# Substitutions in an antibody Fv directed at a DUF1059 domain protein

The target was a DUF1059 domain-containing protein from an unclassified member of the Acidobacteriota, and the sequence used may represent a single domain.

Target sequence: MAKVLKCGEVFAGCDTVIYGKDEDEVLAKEEQHARDDHNMTMIPMDTIKEMANHIQDGAQPRRRWFGFR

Starting antibody Fv: VH: QVQLQESGPGLVKPSETLSLTCTVSGGEIRYLYWSWIRQPPGKGLEWIGYIFLSYVVDYNPSLKSRVTISVDTAKNQFSLNLNSVTAADTAVYYCARADNTADKNGHHHSAMDVWGQGTPVTVSS VL: DIVMTQSPLSLPVTPGEPASMSCRSSQSLNRNNGPARLDWYLQKPGQSPQLLIYLVSNRYSGVSDRFSGSGSGTNFTLKISRVEAEDVGVYYCMQTSYRPLTFGPGTKVDIK

The predicted pose of the binder on its target:
């Protein structure tokens, strides 16, 4: 079962959706996204915990799935 | 109290791989940043890299082609591998925790607040 | 990469007197007009480094109020209001505003 994090639930205005096989992969991908796209050297602990709280179960969309790419 | 302890061989032959482990006790390894730092004899501190959640966040560019940092969360350990060593890699190696919590004024910092005691490594024939 | 420099590289001190040392960065550490991420460490002879000051001016838990940090942009200062013999060692600044993280070369503090 894939895990999903919508970046906008943590960083206002962020349209990125992160998928992973488990919570740790999602958190690691979002950490790298924040470093690259939100100009952070390290993510605050409270923000990391907020990210974890917004991770949900979800299937990755297949090609041509409308609405959530 | 969180404590860090480096371990590994003190002597490594040139061209071989230096392998060190840092054992974390008294705290969890998740959600924090973990660093390796080294200090050649009589010289200053050199940051090697840091890691988050079994992923490497960044390496020192001067070492990036030879270095790997990894985490074993089940053992509460993180490790350093440095390939193809030369005498220039002789140093004391430290592990450290980078604290990413807010201070009492709400400011987030990334200072290294807990250090291991350091482990000397000599690269020699 | 951010190059950090420190001066003086060697600082002889007299116990009971004040001491001051500086740290400079090759570019401003105040990202997006936020706080500079500049820390100070002391490495006493034969010991691991220990954190003294984080985020320019905040003393770490247990650090004497004789130590104070200040600065912004590219210029930072560490002051000891009254030097004690146990303050001997090498003082390193470190920036964590930009990747890769970089240390200064250190200021070695010795008793005259």
């Amino acid at each position: 079962m894939a895990k999903v994090l919508k970046c906008g639930e943590v960083f206002a205005g962020c349209d990125t959706v992160i998928y992973g096989k488990d919570e740790d992969e999602v958190l690691a991908k979002e950490e790298q996204h924040a470093r690259d796209d939100h100009n952070m050297t390290m993510i605050p602990m409270d923000t990391i915990k907020e990210m974890a709280n917004h991770i949900q179960d979800g299937a990755q969309p297949r090609r041509r799935w409308f609405g959530f790419r | 109290q969180v404590q860090l302890q480096e371990s590994g061989p003190g002597l490594v032959k040139p061209s071989e791989t230096l392998s060190l482990t840092c054992t974390v006790s008294g705290g969890e390894i998740r959600y924090l940043y973990w660093s390796w730092i080294r200090q050649p004899p009589g010289k200053g501190l050199e940051w090697i890299g840091y890691i988050f959640l079994s992923y490497v966040v960044d390496y020192n560019p001067s070492l990036k082609s030879r270095v790997t940092i990894s985490v074993d969360t089940a053992k509460n350990q993180f490790s350093l591998n440095l390939n193809s060593v030369t005498a220039a890699d002789t140093a004391v190696y430290y592990c450290a925790r980078a604290d990413n919590t807010a201070d009492k004024n709400g400011h987030h910092h990334s200072a290294m607040d807990v250090w291991g005691q350091g482990t000397p490594v000599t690269v020699s024939s | 990469d951010i190059v950090m420099t420190q001066s003086p590289l060697s600082l002889p001190v007299t116990p009971g007197e004040p001491a001051s040392m500086s740290c400079r960065s090759s570019q401003s550490l105040n990202r997006n007009n936020g706080p500079a991420r500049l820390d100070w460490y002391l490495q006493k002879p034969g010991q691991s480094p220990q954190l003294l000051i984080y985020l320019v001016s905040n003393r770490y838990s247990g650090v004497s109020d004789r130590f104070s940090g200040s600065g912004s942009g590219t210029n930072f200062t560490l002051k000891i209001s009254r030097v004690e013999a146990e303050d001997v060692g090498v003082y390193y600044c470190m920036q964590t505003s930009y990747r890769p993280l970089t240390f200064g070369p250190g200021t070695k503090v010795d008793i005259k």

The site comprised a helical face running from Glu23 to Asp36, a loop from His38 to Pro44, and a second helix bearing Met45, Asp46 and Ile48. Numbering is sequential along each chain. Antibody residues are marked VH or VL, and unmarked residues belong to the target. All structures and effects described here were computed, not measured. Each mutant was built on the best design so far and compared with it.

## The first helix and the adjoining loop

In our computational screen, VH V56S with VH S110N was predicted to strengthen binding. In CDR-H2, the valine had only grazed Arg35, whereas the serine lay against Ala28 and hydrogen-bonded to Glu31 and Arg35. In CDR-H3, the asparagine kept the packing on Met42 and added a hydrogen bond to its backbone. Either gain in polar pairing may have helped, and both substitutions were carried forward.

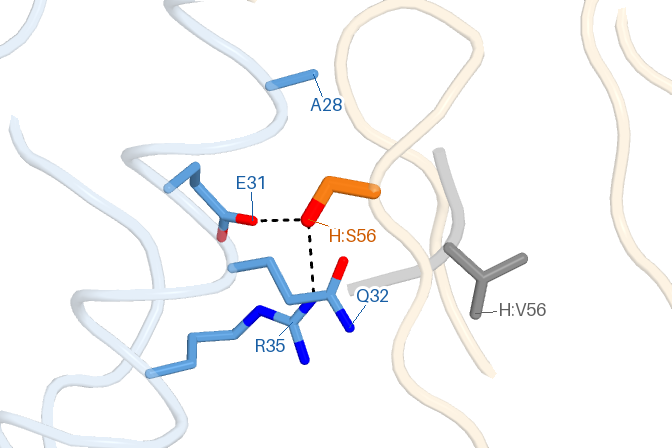
VH V56S near Ala28, Glu31 and Arg35, with the old binder laid onto the new pose, the old side chain gray, the new one orange and target residues blue. Throughout, dashed lines are the polar contacts of just the one model drawn; some don't hold up in repeat predictions, and the text doesn't count them.

In the presence of VH R30N and VH S56T, modelled binding appeared diminished. The CDR-H1 asparagine could not replace the arginine's salt bridges to Glu23 and Asp24. Threonine lost the serine's hydrogen bonds despite retaining a hydroxyl, perhaps because its extra methyl group fitted poorly against the helix.

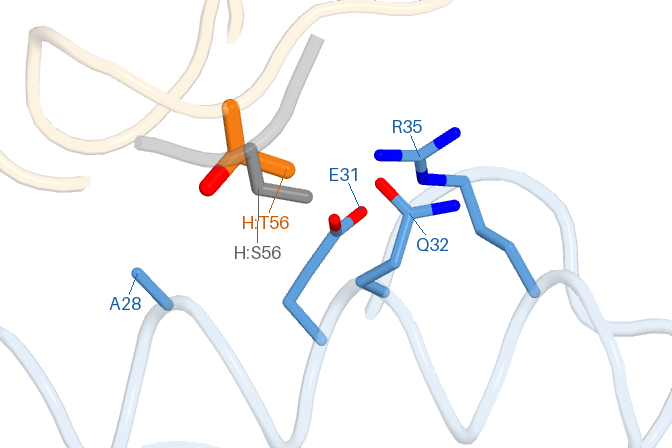
VH S56T beside Ala28, Glu31, Gln32 and Arg35.

Predicted affinity declined with VH H108A and VL R99F. The alanine still contacted Pro44. In CDR-L3, phenylalanine packed on Arg35 and Thr41 and removed a clash of like charges, but gave up a salt bridge to Asp36 and a hydrogen bond to the Arg35 backbone.

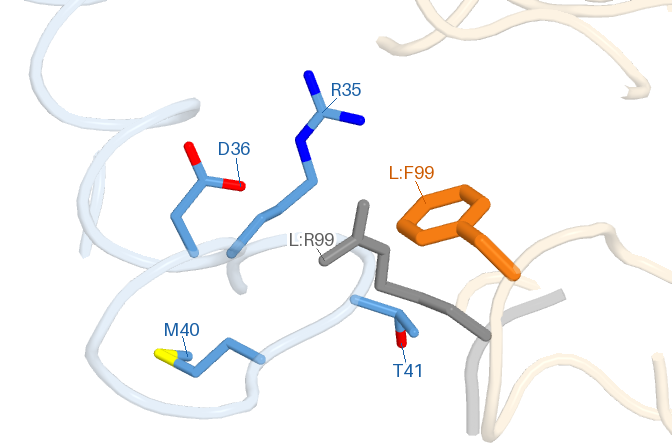
VL R99F near Arg35, Asp36 and Thr41.

Judged against the best design so far, VH Y50V with VH L53W was expected to weaken binding. Valine was apparently too short to reach Met42, on which the tyrosine had rested. Tryptophan kept the leucine's contacts with Asp24 and Leu27 but lost Ala28, so its bulk brought no wider coverage.

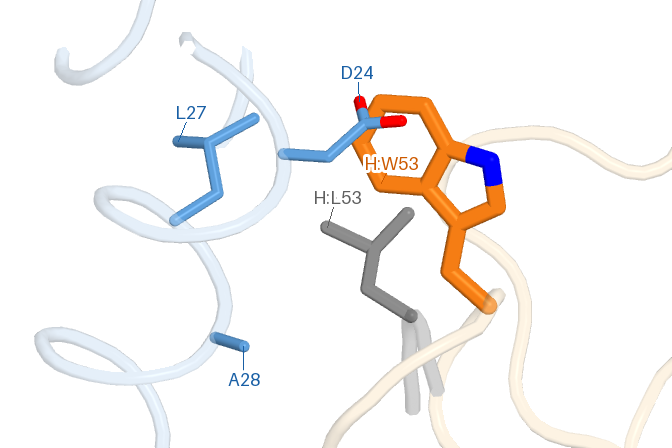
VH L53W against Asp24, Leu27 and Ala28.

The pairing of VH F52Y and VH N110M was also predicted to weaken binding. Tyrosine retained the phenylalanine's packing on Glu31 and Ile48, but not on Ala28. Methionine still lay against Met42, although it lacked the amide that had bonded to the backbone there.

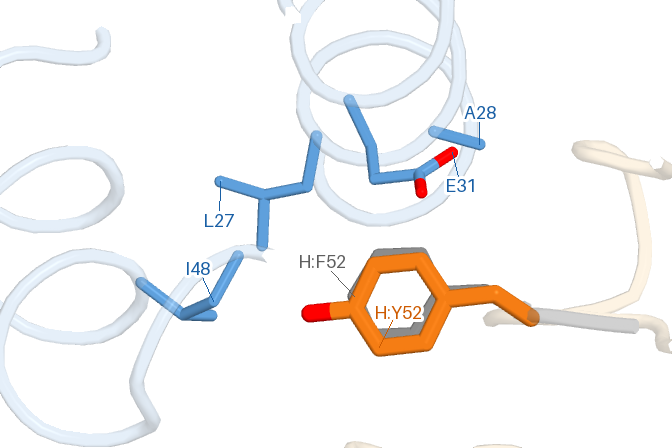
VH F52Y among Leu27, Ala28, Glu31 and Ile48.

With VH V57D and VL S97K present, computed binding appeared reduced. The aspartate preserved the main-chain hydrogen bond to Arg35 without forming a salt bridge, and the lysine bonded to Thr41 through its own backbone. Neither new charge found a partner, and VL Arg31 lost contacts with Asn39, which may account for the decline.

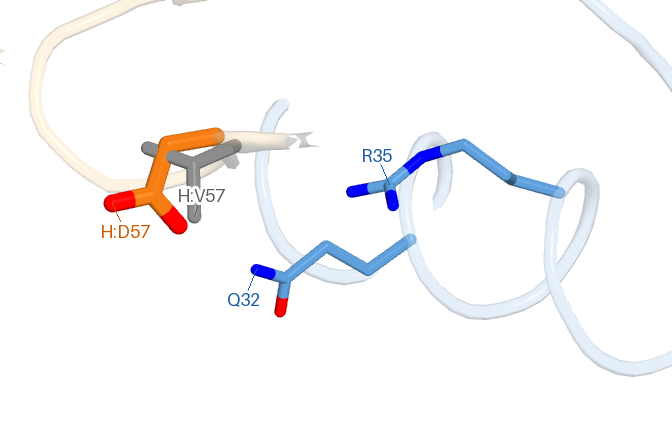
VH V57D beside Gln32 and Arg35.

## The aromatic residues of CDR-H1 and CDR-H2

Predicted affinity fell sharply for the mutant combining VH Y31M, VH Y33L, VH D58A and VL T96Y, which could not be placed reliably on the target. Previously, VH Tyr31 had covered Met45 and Ile48, VH Asp58 had paired with Arg35, and VL Thr96 had contacted Thr41 and Met42. VH Tyr33 had linked helix and loop, packing on Met42 and hydrogen-bonding to Glu31 and the Ile43 backbone. Its loss was a plausible cause, but was not tested alone.

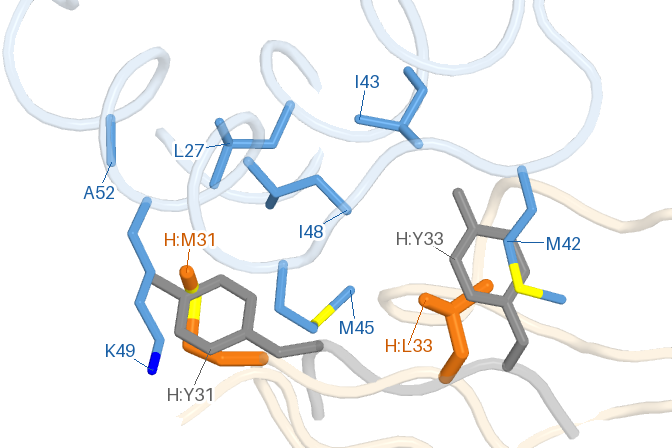
VH Y31M and VH Y33L near Leu27, Met42, Ile43, Met45 and Ile48.

Relative to the best design so far, VH F52R with VH L53F conferred weaker predicted binding. The arginine gained a salt bridge to Glu31 and a hydrogen bond to the Ile43 backbone, and the new phenylalanine reached Ile48. Both positions lost Ala28, however, suggesting that close nonpolar fit mattered more here than added charge pairing.

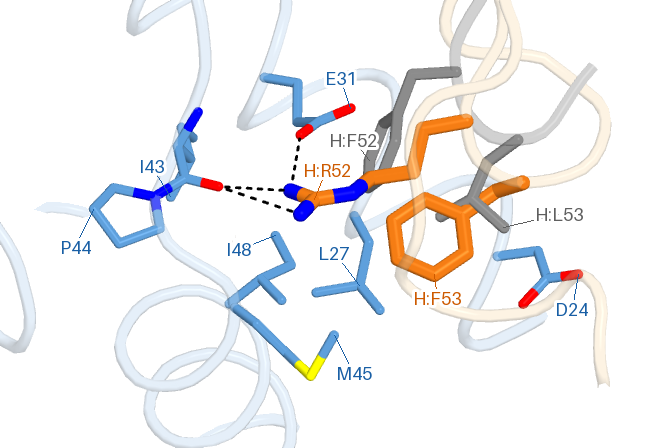
VH F52R and VH L53F near Asp24, Leu27, Glu31, Ile43 and Ile48.

Together, VH R30H, L32Y, Y55Q and A98L were predicted to leave binding about unchanged, and were not retained. Histidine replaced the arginine's salt bridges with a hydrogen bond to Asp24, while glutamine kept Ala28 but released Lys21 and Glu25. The new tyrosine packed more fully on Met45, and the leucine, like the alanine before it, contacted Met42. Gains and losses may have cancelled.

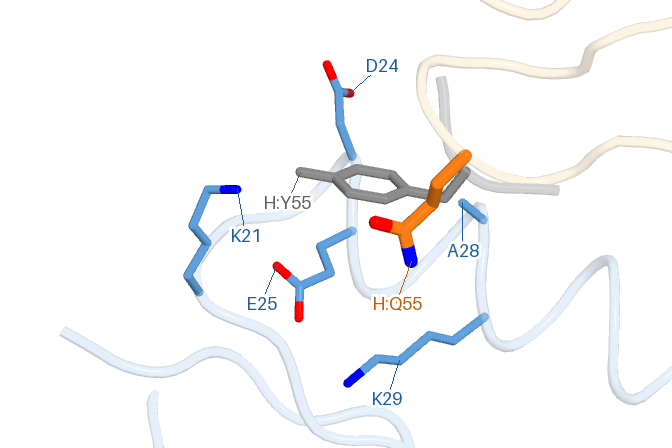
VH Y55Q near Lys21, Glu25 and Ala28.

In the presence of VH Y31F, Y55H and N110A, modelled binding appeared weaker. Phenylalanine added Leu27 to the contacts with Met45 and Ile48, but histidine lost Lys21 and Glu25. Alanine, like methionine earlier, could not hydrogen-bond to the Met42 backbone, a possible common cause of the two declines.

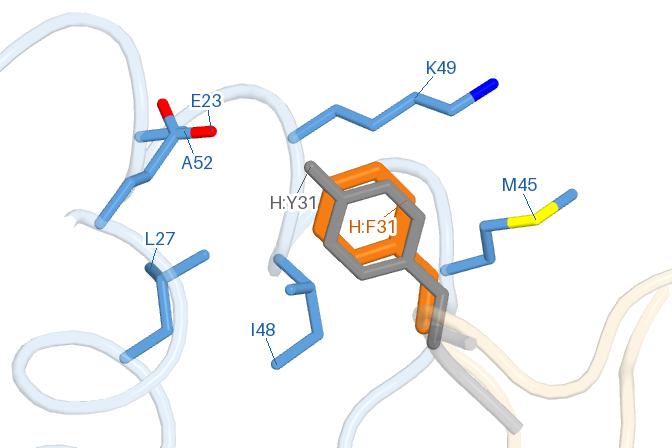
VH Y31F against Leu27, Met45 and Ile48.

## The second helix

Predicted affinity improved with VH N100Q, VH H108K, VL N33H and VL L101F, all of which were carried forward. The longer glutamine exchanged a bond to the Ile43 backbone for bonds to the Met45 and Asp46 backbones and the Asp46 side chain. Lysine stayed on Pro44 and added a salt bridge to Asp46. Phenylalanine packed on Thr41 and Met42, where leucine had made only marginal contact, while VL residue 33 remained clear of the target. Engaging Asp46 and covering the loop probably both contributed.

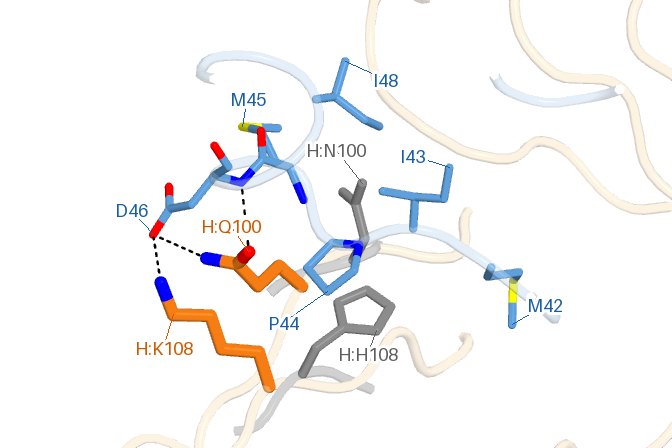
VH N100Q and VH H108K around Pro44, Met45 and Asp46.

Compared with that design, VH Y31M, VH V57T and VL N32D conferred stronger predicted binding and were kept. Methionine retained Met45 and Ile48 but lost the tyrosine's contacts with Glu23, Leu27 and Lys49. Threonine preserved the main-chain bond to Arg35, and the aspartate made no lasting contact. Although VL Arg37 regained a bond to the Met42 backbone, the contacts did not clearly explain the gain.

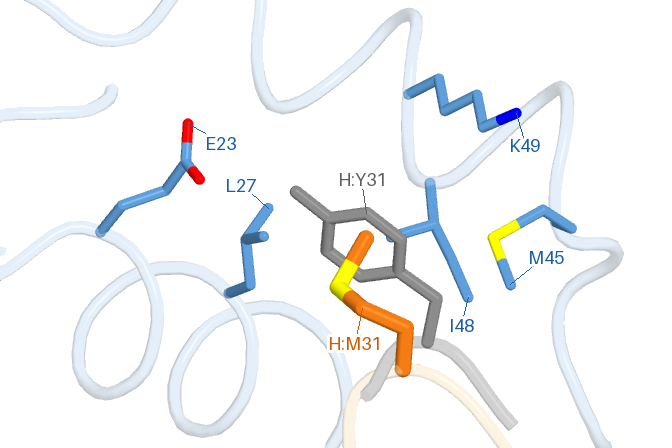
VH Y31M near Glu23, Leu27, Met45, Ile48 and Lys49.

## The surroundings of Met42 and Arg35

In the screen, VH Y50W, VH F52Y, VH A98W and VL F101L were predicted to weaken binding greatly. Both tryptophans contacted Met42, but the one replacing VH Tyr50 lacked the hydrogen bonds to Glu31 and Arg35 that the tyrosine had by then formed. VH Tyr52 again missed Ala28, the leucine lost Thr41 and Met42, and VL Arg37 lost its bonds to the loop. Two large rings may have crowded this region.

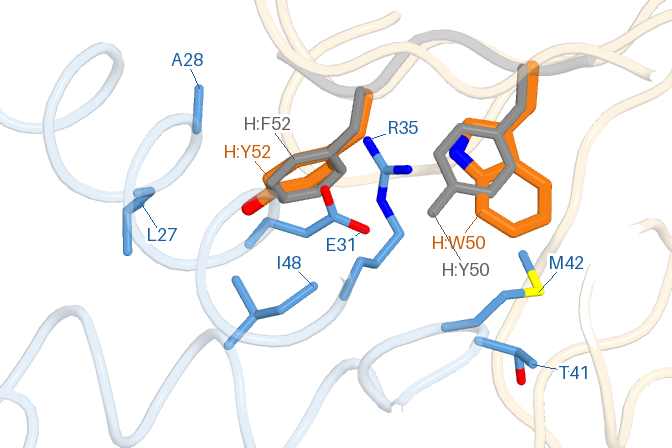
VH F52Y and VH Y50W near Ala28, Glu31, Arg35, Thr41 and Met42.

With VH Y50D and VL R99G, computed binding appeared severely diminished. Aspartate scarcely reached Met42 and bonded to neither Glu31 nor Arg35, while glycine abandoned the arginine's contacts with Arg35. VH Thr57 also lost its bond there, so Arg35 was probably left poorly held.

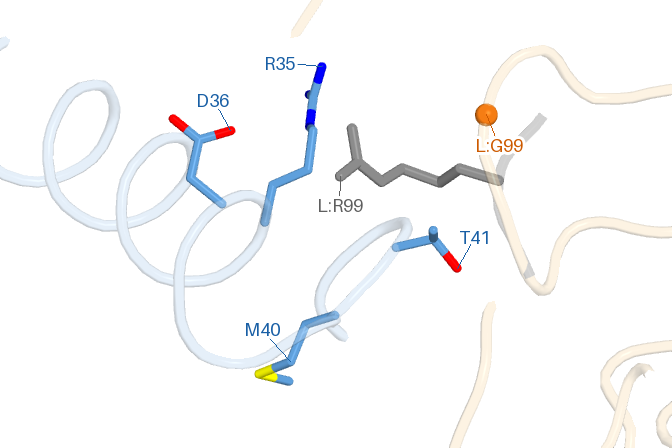
VL R99G near Arg35, Asp36 and Thr41.

## The first helix and the edge of the site

Predicted affinity declined with VH F52L and VH H109L. The first leucine kept Glu31 and Ile48 but, like every replacement tried for VH Phe52, lost Ala28. The second gave up only a glancing contact with Pro44, making the loss of the aromatic ring at VH position 52 the likelier cause.

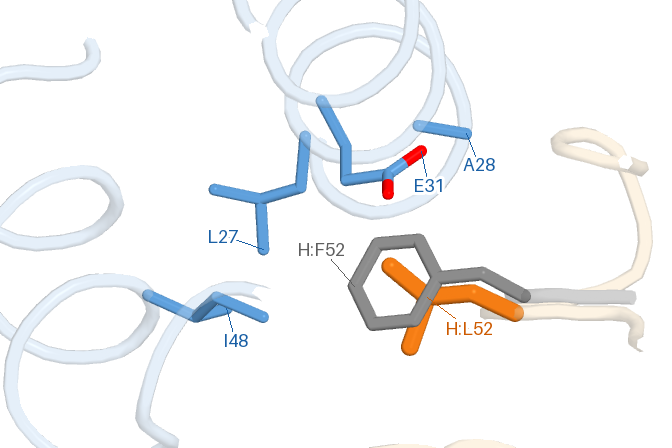
VH F52L among Leu27, Ala28, Glu31 and Ile48.

Judged against the best design so far, VH Y55S with VH H109A conferred improved predicted binding, and both were carried forward. Serine relinquished the tyrosine's hydrogen bond to Lys21 and its packing along the helix, while alanine, like histidine, only brushed Pro44. The contacts did not explain the improvement, but the tyrosine's interactions were evidently dispensable.

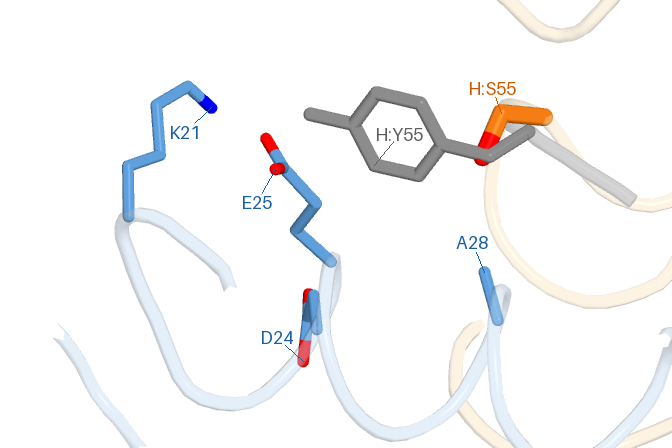
VH Y55S near Lys21, Asp24, Glu25 and Ala28.

The combination of VH M31Y, VH D58E and VL R99F was predicted to leave binding essentially unchanged, and was not adopted. Tyrosine added Lys49 to the methionine's contacts, which now included Leu27, and the longer glutamate formed a salt bridge with Arg35. Phenylalanine again exchanged the bond to the Arg35 backbone for packing on Thr41, so VL Arg99 seemed replaceable in this context.

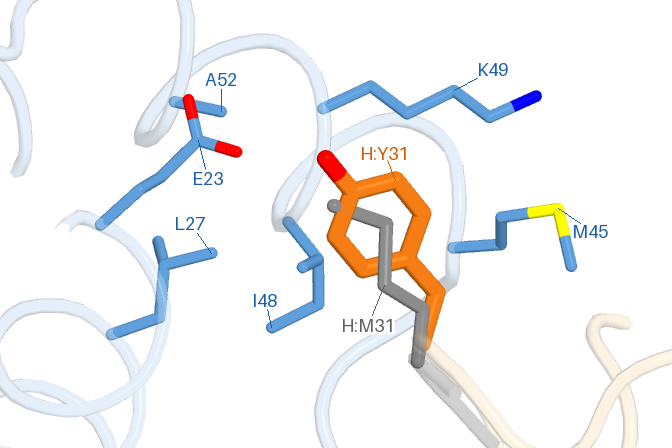
VH M31Y near Leu27, Met45, Ile48 and Lys49.

In the presence of VH E28S, VH L53G, VL R37L and VL R99F, modelled binding appeared diminished. VH residue 28 made no stable contact in either form. Glycine removed the packing on Asp24, Leu27 and Ala28, and leucine could not supply the arginine's hydrogen bonds to Thr41 and the Met42 backbone. Phenylalanine contacted only Thr41, leaving Arg35. Any of these losses could have contributed.

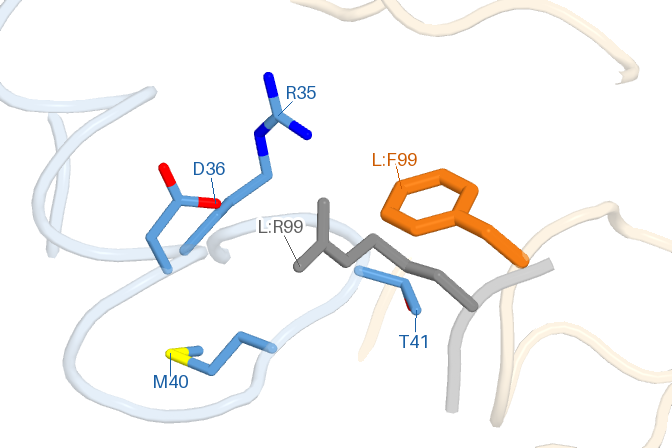
VL R99F beside Arg35, Asp36 and Thr41.

## Requirements of the site

The best design overall carried V56S, S110N, N100Q, H108K, Y31M, V57T, Y55S and H109A in VH, and N33H, L101F and N32D in VL. Its interface was modelled with confidence, and its predicted binding was far stronger than that of the starting Fv.

Final design: VH: QVQLQESGPGLVKPSETLSLTCTVSGGEIRMLYWSWIRQPPGKGLEWIGYIFLSSSTDYNPSLKSRVTISVDTAKNQFSLNLNSVTAADTAVYYCARADQTADKNGHKANAMDVWGQGTPVTVSS VL: DIVMTQSPLSLPVTPGEPASMSCRSSQSLNRDHGPARLDWYLQKPGQSPQLLIYLVSNRYSGVSDRFSGSGSGTNFTLKISRVEAEDVGVYYCMQTSYRPFTFGPGTKVDIK

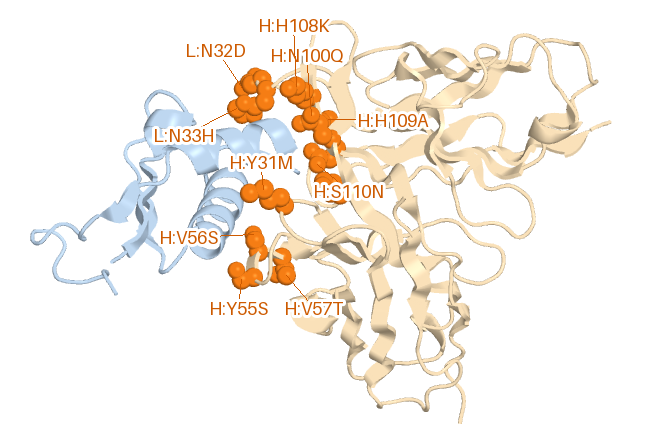
The final complex, with the target pale blue, the binder pale orange and side chains that differ from the start shown as orange spheres.

Because substitutions were always tested in groups, preferences at single positions remain inferences. On the first helix, the predictions favored close nonpolar packing around Leu27 and Ala28 by VH Phe52 and VH Leu53, and hydroxyl groups for Glu31 and Arg35, supplied by VH Tyr33, VH Tyr50 and VH Ser56. Around Met42, they favored aromatic cover, including VL Phe101, together with hydrogen-bond donors for the loop, such as VL Arg37 and VH Asn110. On the second helix, they favored long polar or basic side chains reaching Asp46, namely VH Gln100 and VH Lys108, and a hydrophobic residue at VH position 31 over Met45 and Ile48. VH Arg30 complemented the acidic Glu23 and Asp24, whereas VH positions 55 and 109 could be small.

The predictions argued against replacing VH Tyr50, VH Phe52 or VH Leu53, crowding Met42 with tryptophans, introducing unpartnered charges at the interface, and stripping several contacts from Arg35 at once.